Q: Which surface of the large ribosomal subunit protein mL53 does this minibinder cover?

Target: MRRSSAIASHLTSTHLTSLTNPPRQQSPRARSPPPPPPPKMITRFITDVTTKFNPFSPRAKPARLFLSFLPPNARASGMSITTQLLAKSSAEPASLTVKFKDGKEMKLDCDKLGIKGLIEEVDRHSRALQKQADLASG

Starting binder: GERELYERLDRIDDDLFDLFRDVYDDRDANGSLSPESRAAYKAQKASLIRQMNQLVEDAKGKKYMAIVVGIQMELFQMVVPKIPL

The two are predicted to dock like this:
Amino acid sequence: MRRSSAIASHLTSTHLTSLTNPPRQQSPRARSPPPPPPPKMITRFITDVTTKFNPFSPRAKPARLFLSFLPPNARASGMSITTQLLAKSSAEPASLTVKFKDGKEMKLDCDKLGIKGLIEEVDRHSRALQKQADLASG
Amino acid sequence: GERELYERLDRIDDDLFDLFRDVYDDRDANGSLSPESRAAYKAQKASLIRQMNQLVEDAKGKKYMAIVVGIQMELFQMVVPKIPL
């Protein structure tokens, strides 16, 4: 650009030749602003997390993002974390399965719930277990 | 802080799976890409790998533990080789 010489700089420098970068051809993707991060999730009662999703599906994002709210030492602390990639042709909805220390197993449809909804459903049971733990200790 | 790291992770995740979809949609009936398109997509993939590595480094030593990069890096490493280039 700046080397493109005196003639081009006379007319075109102000319009940056931006005509060469139509946004459509490289980003048909609509990028909505990211949702605000949800509150910290309670993870102390979770023993197993399994996510299943189709990596080609645009609707699988909550299943992927849920993992980002697990503690960094989750595996070292004994949590079992499994990711299952569905085939490109699969119509199966993305799912999250969480097992808790009390034996409860929760399966959530990630195509229907956003990341906030997933965390809220998991936290609902964790809060019940937290109340039980608080009563037992006191 | 934590919000900024979350927004970066969210964007990298979007970009990775958009790349998956873009590559898939851009392949012709025989499953081939033009050499120019393939090179561009490989450059995009390399850029995302660099961005994720930088996010991992930026999350280390932060007072606020990042929304966690270790498990997400494992997911990223599982998915990247499966982009059909």

A: Its first and third helices lie across a target helix and the neighbouring strands and loops, where hydrophobic patches mix with positive charges. The structures are modelled, so every effect on binding is a prediction, not a measurement. Each mutant is made from the best binder so far, the reference, and compared with it.

Q: Would F20I help or hurt the interaction?

A: It is predicted to hurt badly. F20, in binder helix 1, rests against the target's P55 and F56, and the mutant has no reliable placement. Isoleucine branches close to the backbone and may fit this loop poorly.

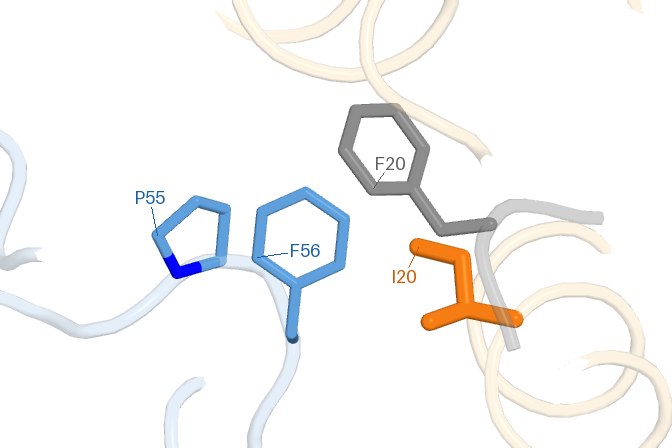
F20I beside target P55 and F56, with the old side chain gray, the new one orange and target residues blue. In every panel, a dashed line is a polar contact in that particular model; the text follows the consensus of the predictions, so the two can differ.

Q: If E74K were the only difference, would binding remain the same?

A: No, it is expected to decrease. E74, in binder helix 3, forms a salt bridge with target R75. Lysine would put two positive charges together, which may be why the binding position becomes uncertain.

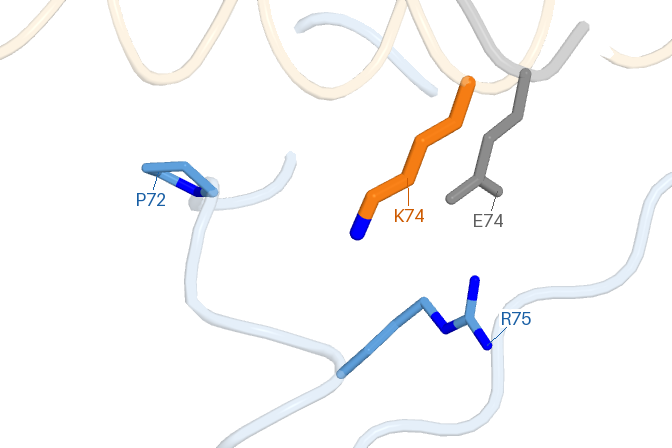
E74K with target P72 and R75.

Q: Is the binder worse after F17D+F20H?

A: Yes, far worse in the prediction, with no dependable placement. In helix 1, the binder's F17 lies against target F53, P55 and R64, a turn from its F20. Making both polar probably costs hydrophobic packing, though their effects cannot be separated.

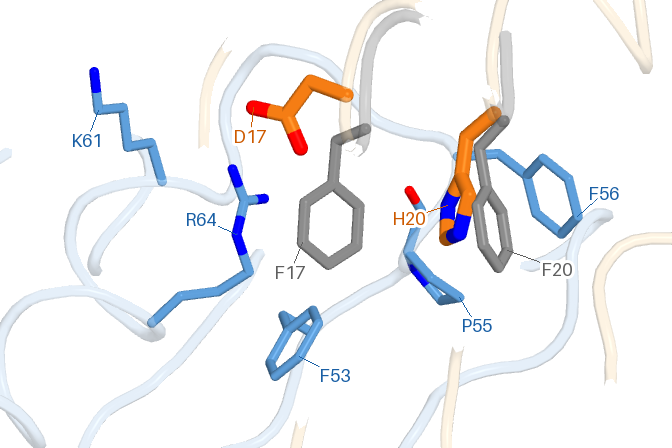
F17D+F20H laid onto the reference pose, with target F53, P55, F56 and R64.

Q: How does D10I+F20W affect recognition of the target?

A: Predicted recognition suffers greatly, and no convincing arrangement emerges. Binder D10 in helix 1 touches target P34 and pairs with target K61. Isoleucine cannot make that salt bridge, and tryptophan may be too bulky at position 20. Either could be responsible.

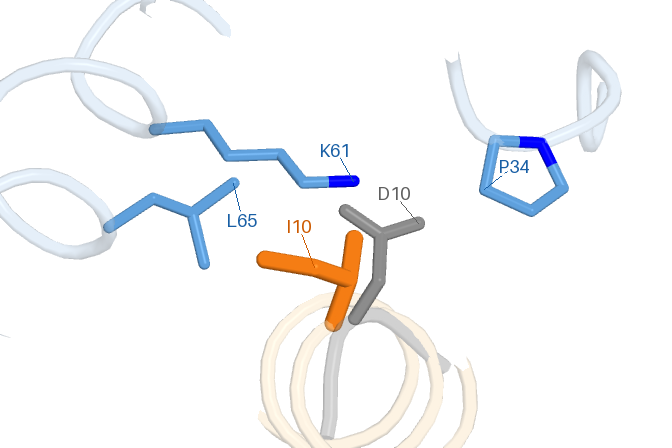
D10I laid onto the reference pose, near target P34, K61 and L65.

Q: Would L9Q+L75I help or hurt?

A: It helps in the model and becomes the reference. Binder L9 in helix 1 only grazes target S68, and glutamine makes no lasting contact. In helix 3, position 75 keeps target R64 but trades F53 for T83. The binder shifts, losing its Y24 contact with target K88 and its Q72 hydrogen bond to the target's R64 backbone. These contacts do not clearly explain the gain.

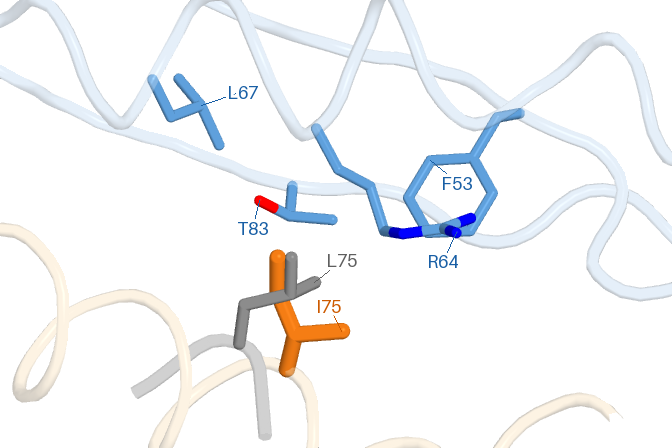
L75I among target F53, R64, L67 and T83.

Q: With D10G+F17N, would binding stay the same?

A: No, it is predicted to fall sharply, leaving the pose unresolved. Glycine removes the charge that pairs with target K61 and may loosen helix 1. Asparagine removes the ring lying against target F53, P55 and R64. Both are plausible costs.

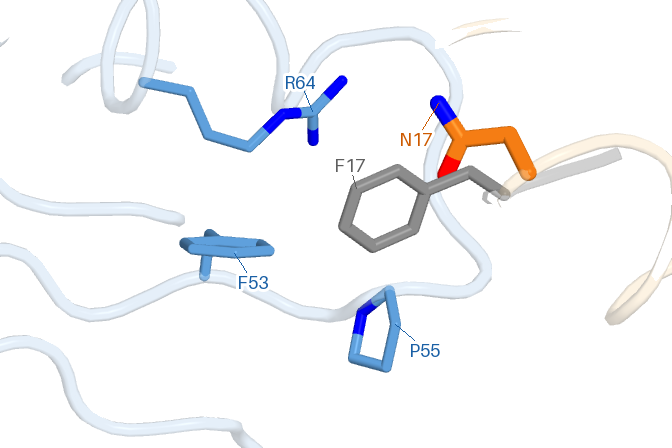
F17N laid onto the reference pose, with target F53, P55 and R64.

Q: Is the binder worse after I67F?

A: No, it is predicted to bind far better, and this is the new reference. In helix 3, isoleucine reaches only target P72. As the binder repositions, phenylalanine meets target L70, P71, P72, A74 and I81. The larger ring appears to cover a hydrophobic patch that isoleucine leaves mostly unused.

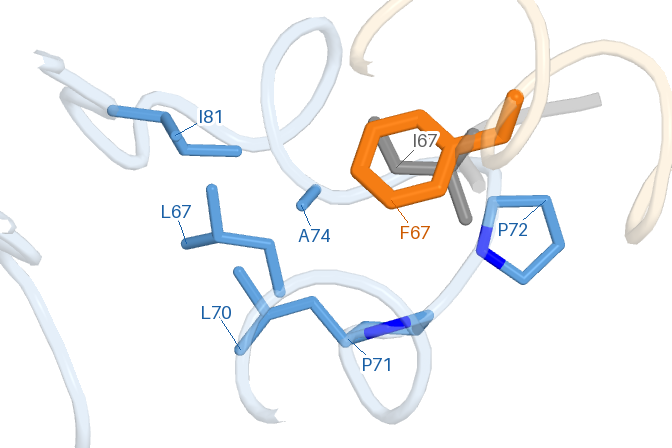
I67F with target L70, P71, P72, A74 and I81.

Q: What does F20L+Y24D do to recognition?

A: Computed recognition improves, and both changes join the reference. Leucine keeps the contacts with target P55 and F56, so position 20 need not be aromatic. A turn along helix 1, aspartate still touches target F56 and adds packing and a salt bridge with target K88. The pose adjusts: binder D28 loses its own bridge to that lysine, and binder R21 trades a hydrogen bond to the target's P55 backbone for contact with P58. The new charge pair may help, but neither change is tested alone.

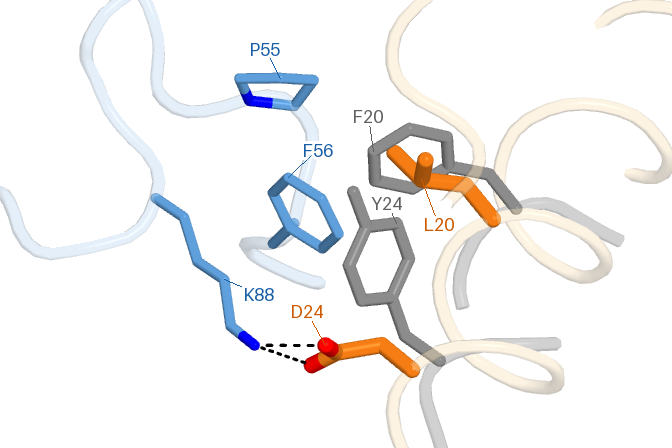
F20L+Y24D beside target P55, F56 and K88.

Q: Would R3I+F17W help or hurt?

A: It hurts greatly, by prediction. Binder R3, early in helix 1, just brushes target P33 and P34, while isoleucine makes no stable contact. Tryptophan still meets target F53, P55 and R64, but the binder moves and its V79 leaves target L85. The bigger ring may disturb how the helices sit.

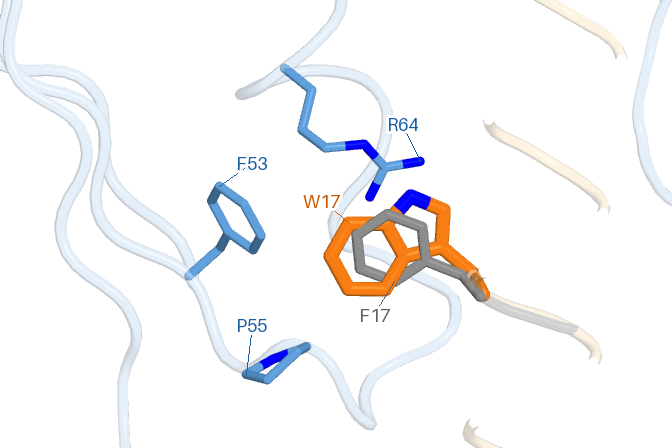
F17W with target F53, P55 and R64, the reference laid onto the mutant's pose.

Q: If F17I+F67L were the only difference, would binding hold steady?

A: No, modelled binding decreases. Binder position 17 loses target F53, while position 67 loses target L70 and P71 and picks up R75. Among other shifts, binder Y64 loses its hydrogen bond to the target's S68 backbone. Both smaller side chains seem to cover their patches less fully than the rings do.

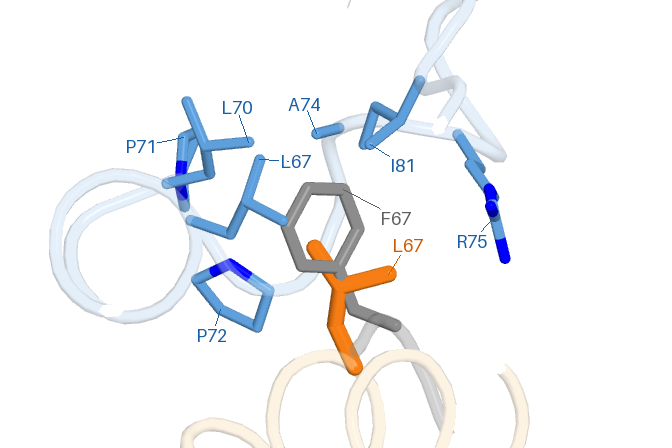
F67L with target L70, P71, P72, R75 and I81.

Q: Is the binder worse after D13F+D24Y?

A: Yes, it is expected to bind far worse. Both helix 1 rings touch the target, F13 at its R64 and Y24 at its F56 and K88, but the salt bridges to target R64 and K88 are gone. The binder also shifts, and its V79 leaves target L85. The pair suggests that opposite charge suits these basic residues better than bulk.

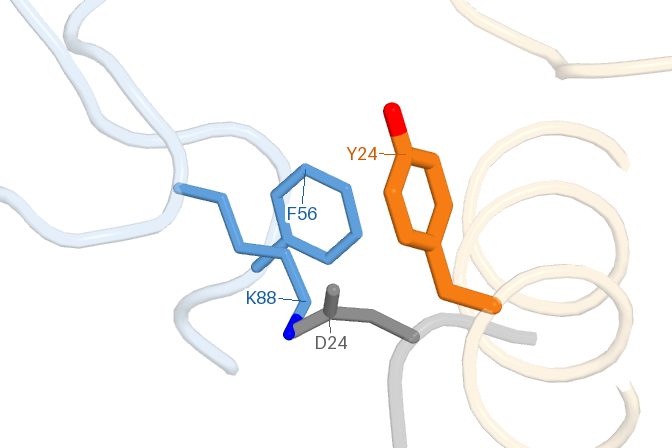
D24Y beside target F56 and K88.

Q: Can you explain the effect of Y6W+I71M on recognition?

A: Predicted recognition is essentially the same, so the reference stays. In helix 1, tryptophan settles against target L65 and S68, which tyrosine only skims. In helix 3, methionine meets target L67 and I81 just as isoleucine does. The added packing brings no evident net benefit.

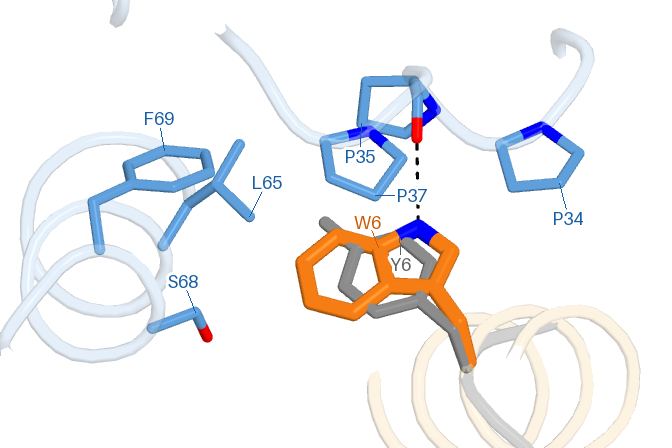
Y6W near target P35, L65 and S68, the reference laid onto the mutant's pose.

Q: Would F17W+E74S help or hurt?

A: The prediction is that it hurts a great deal. Serine gives up the salt bridge to target R75. Tryptophan keeps target F53, P55 and R64, yet binder I71, I75 and V79 lose target I81, R64 and L85 respectively. Both mutants containing F17W fare badly, which casts suspicion on the larger ring without isolating it.

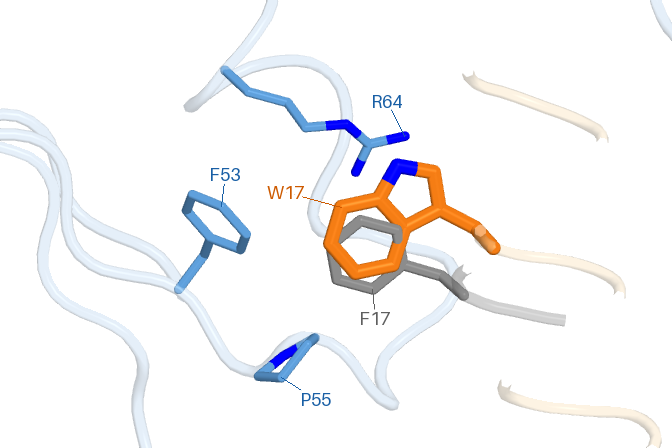
F17W beside target F53, P55 and R64.

Q: Would binding remain the same with R21I+M78L?

A: Yes, about the same in the model, and neither change is kept. Position 21 in binder helix 1 retains target F56 but loses P58. Position 78 in helix 3 still covers target T83 and L85 despite a shift in pose, so leucine seems a reasonable substitute for methionine.

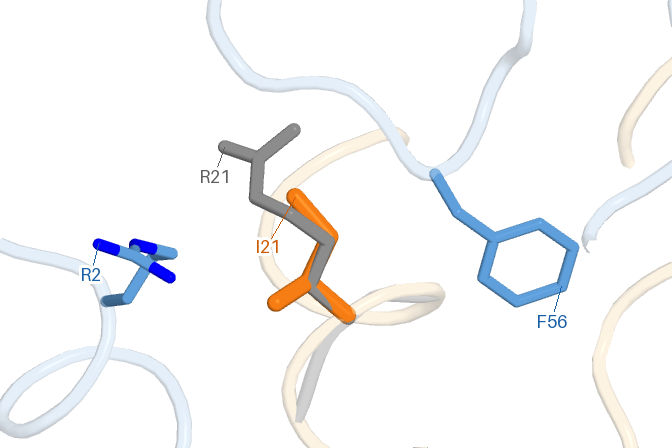
R21I with target R2 and F56, the reference laid onto the mutant's pose.

Q: Is the binder worse after D18E?

A: No, predicted binding is about the same, and the reference stands. Binder D18 in helix 1 has no regular partner, while the longer glutamate hydrogen-bonds to target Q26 in a shifted pose. That bond may do little more than replace one to water.

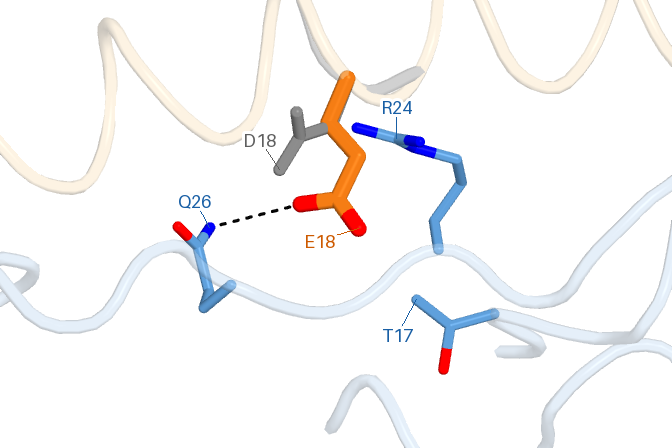
D18E near target T17, R24 and Q26, the reference laid onto the mutant's pose.

Q: How does recognition respond to R3W+D22E?

A: It looks essentially unchanged in the prediction, so neither helix 1 change is carried forward. Tryptophan leans on target P35, where arginine grazes target P33 and P34. Neither acid at binder position 22 holds a target contact. Both positions appear peripheral.

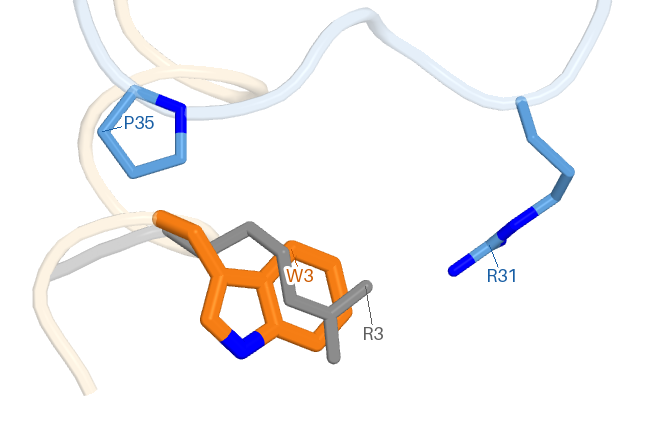
R3W near target R31 and P35, the reference laid onto the mutant's pose.

Q: Which design is best overall?

A: The one carrying L9Q+F20L+Y24D+I67F+L75I. It is predicted to bind far better than the start, with a confidently modelled interface.

Its sequence: GERELYERQDRIDDDLFDLLRDVDDDRDANGSLSPESRAAYKAQKASLIRQMNQLVEDAKGKKYMAFVVGIQMEIFQMVVPKIPL

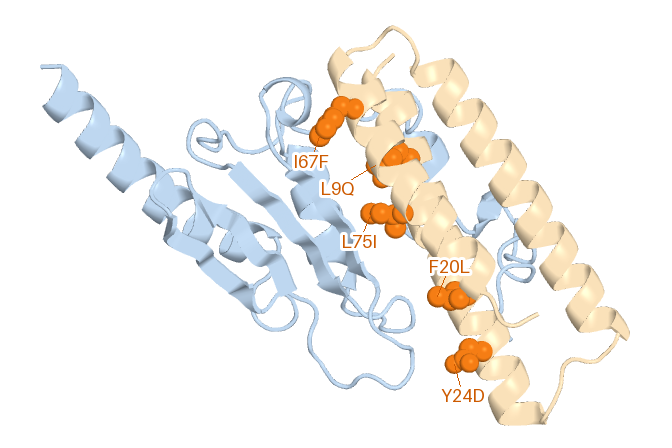
The whole final complex, with the target pale blue, the binder pale orange and side chains that differ from the start as orange spheres.

Q: What does this target want from a binder?

A: The predictions favor hydrophobic anchors of the right shape. The clearest is binder F67, over target L70, P71, P72 and I81. Binder F17 covers target F53, P55 and R64, and every mutant replacing it fares worse, though always with a second change. Binder L20 meets target P55 and F56, while binder I71, I75, M78 and V79 line the target strand carrying I81, T83 and L85.

They also favor acids facing the target's positive charges: binder D10 and D14 at target K61, D13 at target R64, D24 at target K88, and E74 at target R75.

They argue against lysine at binder position 74 and isoleucine at 20. Less directly, they disfavor polar or oversized residues at 17 and 20, and removal of the paired acids. Extra contacts at binder positions 3, 6 and 18 bring no clear predicted gain.